# Nanobody substitutions against a Flavobacteriaceae NAD-dependent glyceraldehyde-3-phosphate dehydrogenase

Target sequence (possibly a single domain of the enzyme): MIHVAINGFGRIGRRVFRLLQDHQNIKVVAINDLADTKTLSHLLKYDSVHGRFNGEVSSDENHIIVNNEKVTLLNENHPKLIDWAPFKVDYVIESTGKFKTIPELEFHLKNGANHVILSVPPIEDDIKL

Starting nanobody: QVQLVESVGGLVQPGDSLRLSCAASGPLFIFSLMAWFRQVPGKEREFVSHISGEGDTKYADSVEGRFTISRDSAKRTVYLQMNTLAPEDTAAYYCAAFLILLDRDNLGGRFGSWGQGTLVTVSS

Predicted structure:
Amino acid sequence: MIHVAINGFGRIGRRVFRLLQDHQNIKVVAINDLADTKTLSHLLKYDSVHGRFNGEVSSDENHIIVNNEKVTLLNENHPKLIDWAPFKVDYVIESTGKFKTIPELEFHLKNGANHVILSVPPIEDDIKL
Amino acid sequence: QVQLVESVGGLVQPGDSLRLSCAASGPLFIFSLMAWFRQVPGKEREFVSHISGEGDTKYADSVEGRFTISRDSAKRTVYLQMNTLAPEDTAAYYCAAFLILLDRDNLGGRFGSWGQGTLVTVSS
């Protein structure tokens, strides 16, 4: 079982979450975002861009609940402040659009994640191969 | 590591459609941004389209409205549907994959992988 956490639960993070549901060996254990669980649960269920989510979505004070599985919500505004260690996170998916440099992403590693992933467009050096 | 293999291209007439596919391997496919580039001999590679792991798309102005990028996570494949082809679309087309992946042993983290390229010819 691969444990994944998502930093940022906007359009990008919700799309990541939906794609990961198609993989039975992957579990999303935590999400960090500044909105509350009720708001994020509603946006997951009724995302106008991606359509209605095909699953049961509810919430409590600290969790988004998807098909009877709890996902813990954290509410930190910078990777420096997010404690991933309690969740045994294999991969953090950086999805806020705000933290794109190696030093910024390294905070996820320092704070308990084994790996950090950011999907990025190519840069000029990638193309000159 | 992501290994990429493009489908066979082809020779087509102006106005025709052609669909390219790119088979991807490796455990990180679902997190990679997938892209298509093209190159006319003697020119630099130019961006055609990309699709993020999250499904967000972008197109070069020259192809927007005619080309559609998509991905199928179950088949580990990215597609480029090319409609209304014109002679200026003649090029070698390359599938590419990009991501940042960090761990404590690898802080240099930017990866780019390219397919071998496939020729698309639109006759004049």
């Amino acid at each position: 079982m691969i444990h994944v956490a998502i930093n940022g639960f906007g359009r990008i993070g919700r799309r990541v979450f939906r794609l990961l549901q198609d993989h039975q060996n992957i579990k999303v254990v935590a999400i960090n975002d500044l909105a509350d669980t009720k708001t994020l649960s509603h946006l997951l269920k009724y995302d106008s861009v991606h359509g209605r989510f095909n699953g049961e979505v509810s919430s409590d004070e600290n969790h988004i609940i998807v098909n009877n599985e709890k996902v813990t919500l954290l509410n930190e505004n910078h990777p420096k402040l997010i404690d991933w260690a309690p969740f045994k996170v294999d991969y953090v998916i950086e999805s806020t659009g705000k933290f794109k440099t190696i030093p910024e992403l390294e905070f996820h590693l320092k704070n308990g994640a084994n790996h950090v992933i950011l999907s990025v467009p190519p840069i000029e050096d990638d193309i000159k191969l | 590591q992501v290994q990429l293999v493009e489908s066979v291209g082809g020779l087509v007439q102006p106005g025709d459609s052609l669909r390219l596919s790119c088979a991807a391997s490796g455990p990180l496919f679902i997190f990679s941004l997938m892209a298509w580039f093209r190159q006319v001999p003697g020119k630099e590679r130019e961006f055609v389209s990309h699709i993020s792991g999250e499904g967000d798309t972008k197109y070069a102005d020259s192809v927007e409205g005619r080309f559609t990028i998509s991905r199928d996570s179950a088949k580990r494949t990215v597609y480029l549907q090319m409609n209304t082809l014109a002679p200026e679309d003649t090029a070698a087309y390359y599938c590419a994959a990009f991501l940042i992946l960090l761990d404590r042993d690898n802080l240099g983290g930017r990866f780019g992988s390219w397919g071998q390229g496939t020729l698309v010819t639109v006759s004049s």

All structures and effects on binding described here were computed, not measured.

## L33→V, F98→Y and I100→L

This variant's predicted engagement with the target remained steady, and the starting design stayed the incumbent. In CDR1, V33 added target S119 and P122 to its packing on V120 and P121. In CDR3, Y98 added target I127, while L100 kept the backbone hydrogen bond to target L118 but lost V120. These conservative substitutions seemed mainly to redistribute contacts.

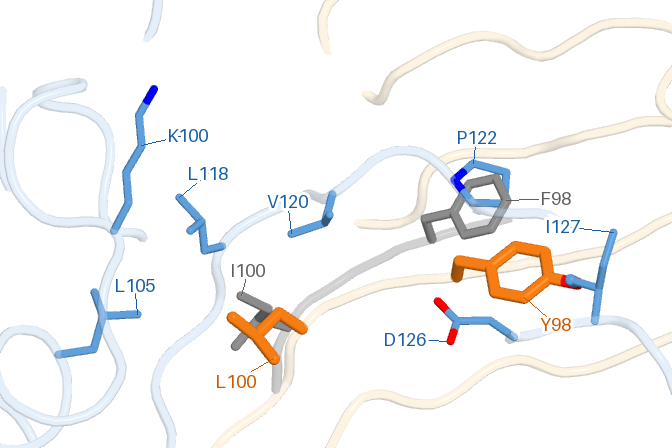
Binder I100→L and F98→Y near target L118, V120, P122 and I127, with old side chains gray, new ones orange and target residues blue. These views use one predicted model apiece and draw its polar contacts as dashes; the description keeps to bonds found in a majority of the models.

## E54→M

The modelled grip of the E54→M variant neither tightened nor loosened, so it was not kept. The CDR2 glutamate had rested against target I12 and R15. In a shifted pose, methionine lay along target R15, V16 and L19 and made a backbone hydrogen bond to R15. Binder L33 meanwhile left target V120 and P121, which may have offset the gain.

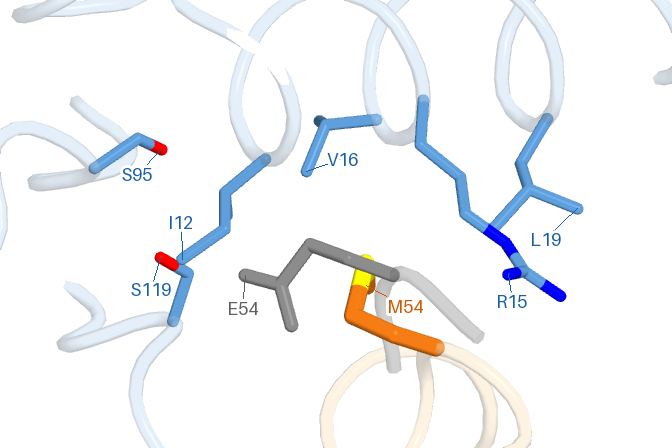
Binder E54→M beside target I12, R15, V16 and L19.

## I30→Y, E54→Q and F98→M

With these substitutions present, the binder's hold was predicted to loosen, and the incumbent stood. Y30 in CDR1 met target H23, and Q54 hydrogen-bonded to target R15 and S119. M98 traded the aromatic ring's contacts with target P122 and D126 for I127. The binder also moved, taking its L33 and I100 off target V120. No single substitution could be blamed.

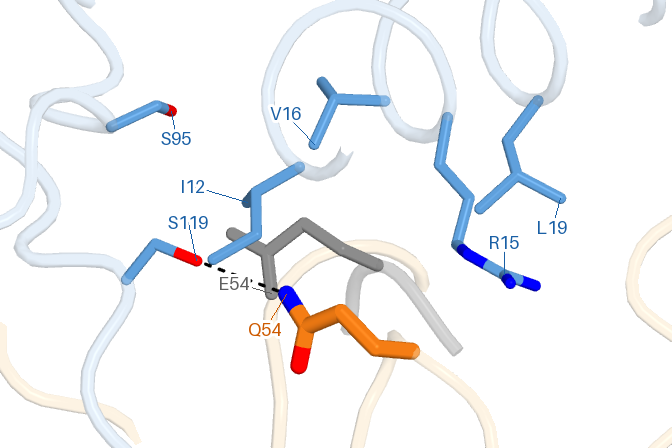
Binder E54→Q near target I12, R15 and S119.

## I100→P

The I100→P variant's computed engagement faded, and it was dropped. Proline preserved the packing and backbone hydrogen bond with target L118 but did not reach V120. Binder L33 also slipped from target V120 and P121 to P122. The compact, rigid ring may have covered this nonpolar patch less well in this setting.

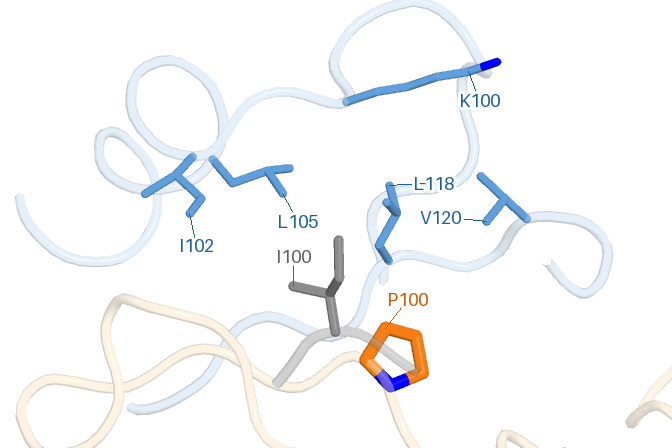
Binder I100→P beside target L105, L118 and V120.

## F31→L, S52→N and L102→I

This variant's predicted grip was about the same as the incumbent's, which stayed in place. L31 in CDR1 kept target I93 and exchanged L20 and I117 for V16, while N52 in CDR2 found no stable partner. Binder I102 in CDR3 retained the backbone bond to target V16's distant strand counterpart, V116, and its packing moved from target I102 and L105 to L105, L109 and V116. The pose changed, and binder R110 lost its salt bridge to target D126.

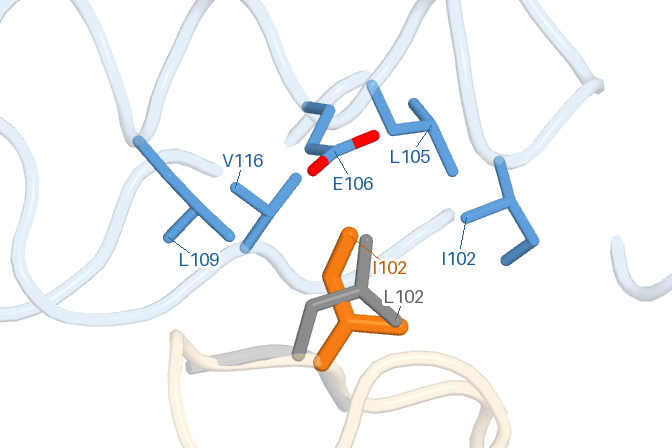
Binder L102→I among target I102, L105, L109 and V116.

## F31→L and G53→K

With this pair present, the binder's hold was expected to stay level, and neither was carried forward. L31 again sat against target V16 and I93. K53 in CDR2 reached target S119, which glycine had only grazed. Binder E54 lost target I12 and binder R110 lost target I123, so gains and losses may have balanced.

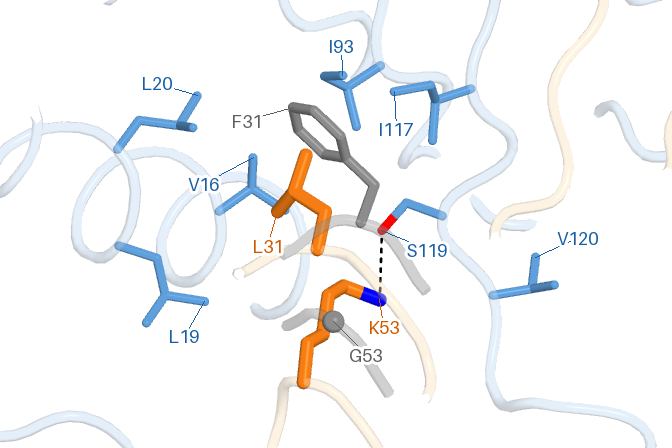
Binder F31→L and G53→K near target V16, I93, I117 and S119.

## G55→V, I100→E and R104→S

Predicted engagement faded for this variant, and it was discarded. It could not be placed reliably on the target, so there were no new contacts to interpret. In the incumbent, G55 had no consistent partner, R104 bonded to the backbone of target L109, and I100 covered target L118 and V120. Burying a carboxylate on that nonpolar patch was a plausible cause, but I100→E was not tested alone.

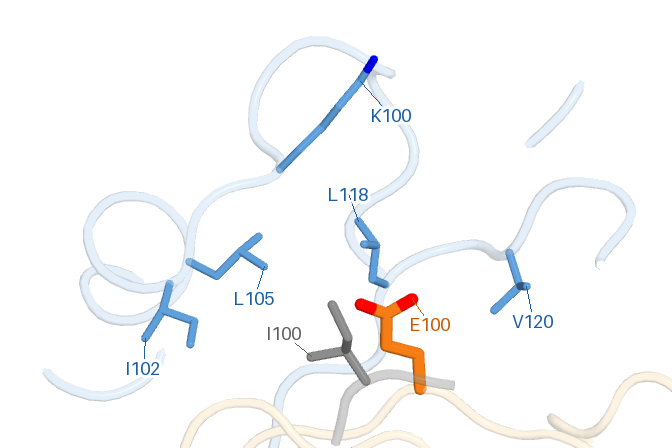
Binder I100→E with target L105, L118 and V120.

## I30→V and D103→N

The variant's modelled grip neither tightened nor loosened, leaving the incumbent unchanged. V30 settled against target L19, L20 and H23, where isoleucine had only brushed the latter two. N103 in CDR3 leaned on target H115 just as aspartate had, suggesting that this contact did not need a negative charge.

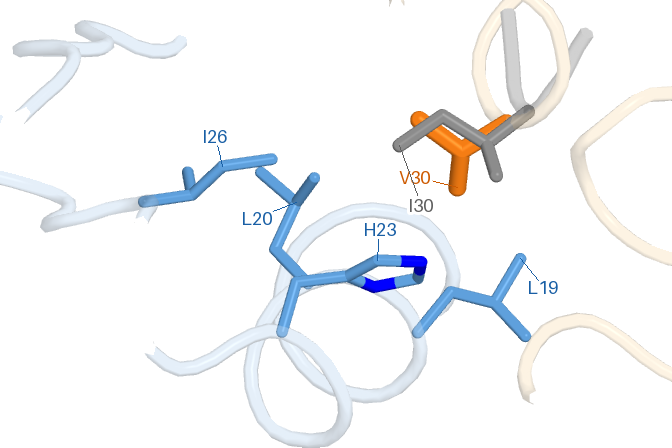
Binder I30→V beside target L19, L20 and H23.

## I100→F

With I100→F in place, the computed hold was about the same, and isoleucine was retained. Phenylalanine kept the packing and backbone bond with target L118 but gave up V120. As the binder shifted, its D103 gained a hydrogen bond to target H115 and its L33 left target V120 and P121. The larger hydrophobic residue appeared to be accommodated without benefit.

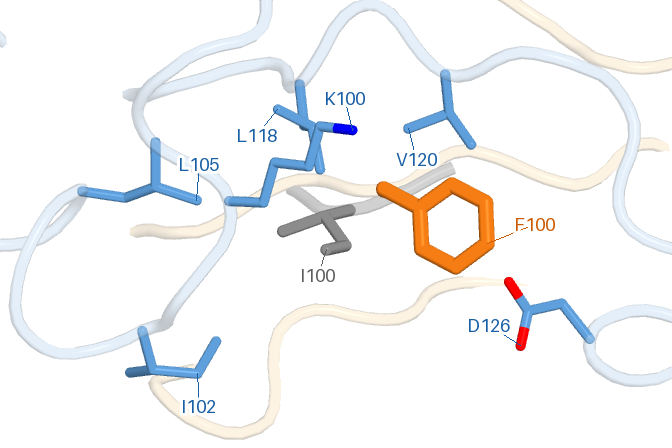
Binder I100→F near target L118 and V120.

## L28→V and I100→F

This variant's engagement was predicted to remain steady, and it was not adopted. In CDR1, L28 had only skimmed target I117, whereas V28 met target Y91. F100 now reached target I102 and L105 as well as L118. The altered pose again cost binder L33 its contacts with target V120 and P121, possibly cancelling the broader aromatic packing.

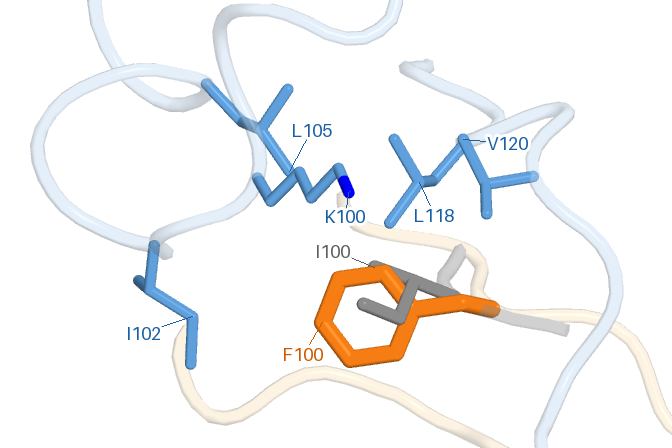
Binder I100→F among target I102, L105 and L118.

## G55→E, L101→I and R110→L

The predicted grip of this variant was no tighter or looser, so the incumbent remained. E55 in CDR2 hardly reached target R15. In CDR3, I101 added target H115 to Y91 and I117, while L110 gave up arginine's packing on target I123 and salt bridge to D126. A new salt bridge between binder E54 and target R11 may have compensated in the shifted pose.

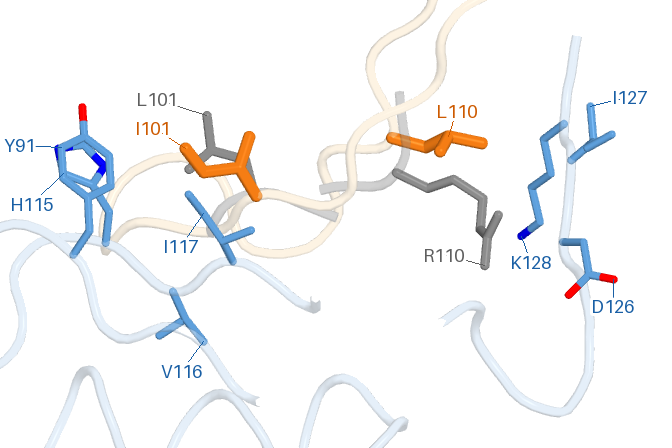
Binder L101→I and R110→L near target Y91, H115, I117, D126 and I127.

## F31→L

With F31→L alone, the binder's hold was predicted to tighten, and this variant became the incumbent. Leucine kept target I93 and I117, released L20, and gained a backbone hydrogen bond to target S119. Binder R104 also bonded to the backbone of target A113, and binder R110 reached target V120. The smaller side chain may have let CDR1 seat closer to the target strand. The S119 bond had been absent from both earlier variants containing L31, whose other substitutions may have masked the benefit.

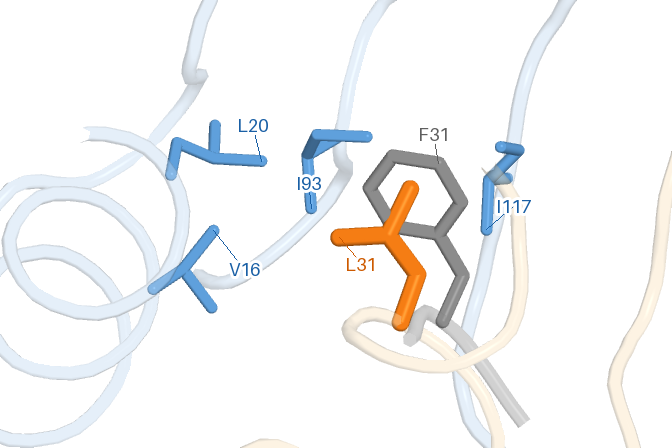
Binder F31→L among target V16, L20, I93 and I117.

## L101→D

The L101→D variant's modelled engagement faded relative to the new incumbent, and leucine stayed. It had spanned target Y91, H115 and I117. Aspartate hydrogen-bonded to H115 and still touched I117, but lost Y91. The polar bond probably could not repay the lost packing and the cost of stripping water from a charge on this largely nonpolar surface.

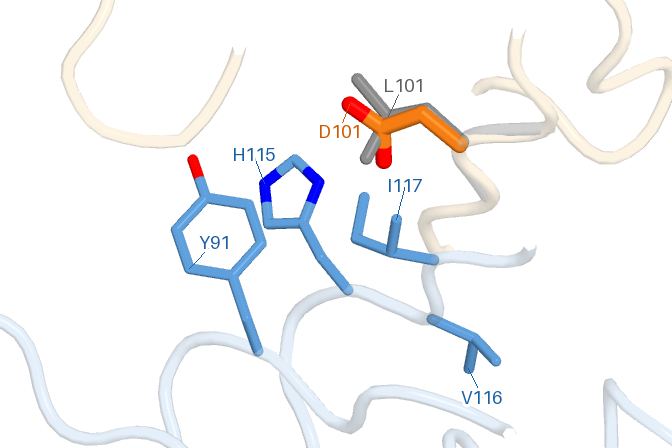
Binder L101→D beside target Y91, H115 and I117.

## G53→L and E54→M

The predicted grip of this variant tightened, and both substitutions joined L31 in the incumbent. Where glycine had made only glancing contact, L53 rested on target R15 and S119 and formed a backbone hydrogen bond to R15. M54 added target R11 to I12 and R15. Nonpolar side chains can lie along the aliphatic stems of arginines, which may explain the fit to this helix. E54→M had been neutral in the starting design, pointing to L53 or the combination, though L53 was never isolated.

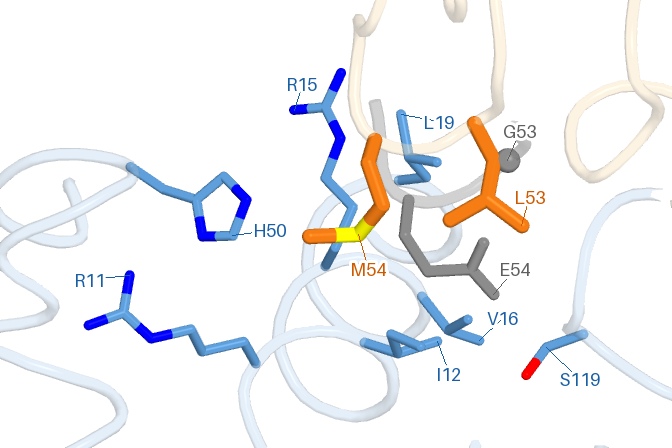
Binder G53→L and E54→M near target R11, I12, R15 and S119.

## I100→P and L101→I

With these two present, the hold was expected to stay much the same, and neither was kept. P100 retained only the backbone bond to target L118, and I101 retained target I117 but lost Y91 and H115. Binder L53 gained target L19. The contacts did not readily explain why thinner packing was tolerated here when proline alone had fared worse.

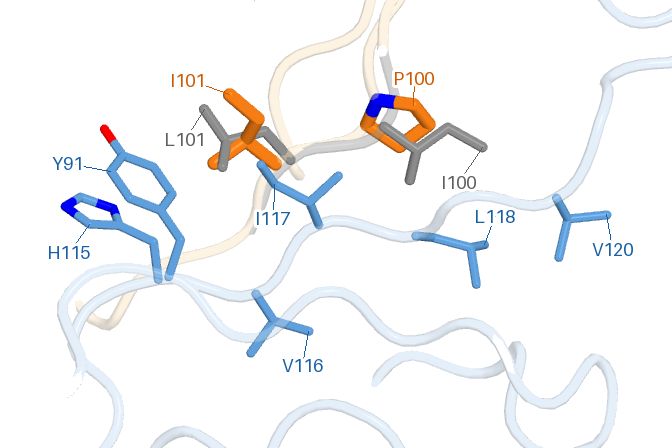
Binder I100→P and L101→I near target Y91, H115, I117 and L118.

## L28→F, I30→S and L102→I

This variant's predicted engagement intensified, making it the incumbent. F28 added target L20 to the V4, I26, Y91 and I117 that leucine had come to contact, plausibly filling that hydrophobic hollow more fully. The smaller S30 kept target L19 and released H23. Binder I102 again exchanged target I102 for L109 and V116, keeping L105 and the backbone bond. Binder L31 and L33 both gained backbone hydrogen bonds to target S119. The improvement could not be assigned to any one substitution.

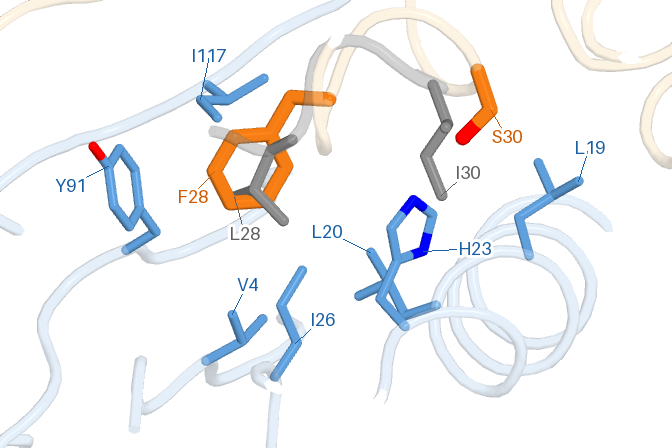
Binder L28→F and I30→S among target V4, L19, L20, I26, Y91 and I117.

## The final design

The best design carried L28→F, I30→S, F31→L, G53→L, E54→M and L102→I. It was predicted to bind far better than the starting nanobody, with a confidently modelled interface.

Final sequence: QVQLVESVGGLVQPGDSLRLSCAASGPFFSLSLMAWFRQVPGKEREFVSHISLMGDTKYADSVEGRFTISRDSAKRTVYLQMNTLAPEDTAAYYCAAFLILIDRDNLGGRFGSWGQGTLVTVSS

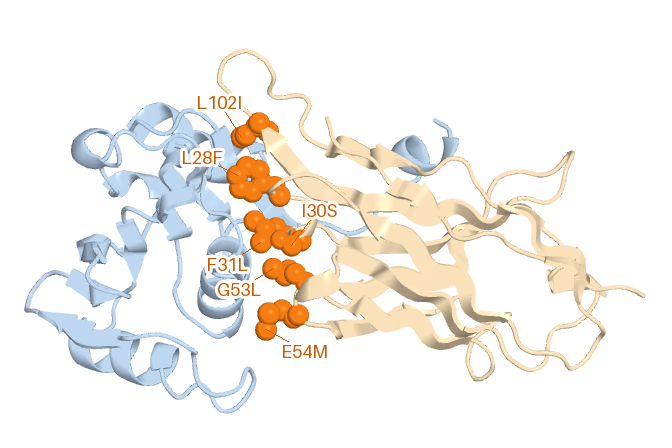
The final complex, with the target pale blue, the binder pale orange and the substituted side chains as orange spheres.

## What the predictions favored

The predictions favored hydrophobic side chains over the target's strands and neighboring helices, anchored by backbone hydrogen bonds. In CDR3, binder positions 100 and 102 paired with the backbone of target L118 and V116, and aliphatic residues at 100 to 102 covered target Y91, L105, L109, I117 and V120. In CDR1, leucine was preferred to phenylalanine at 31, while an aromatic residue at 28 did well alongside S30 and I102. In CDR2, leucine at 53 with methionine at 54 suited the target helix around R11 and R15. Binder F37, F98, R110 and W114 covered the target stretch from P122 to I127, although the R110 salt bridge could be lost without a clear penalty.

The predictions argued against acidic residues in the nonpolar center, clearly at binder position 101 and tentatively at 100. Proline at 100 was neutral at best, extra bulk there brought no gain, and the binder combination of Y30, Q54 and M98 was disfavored.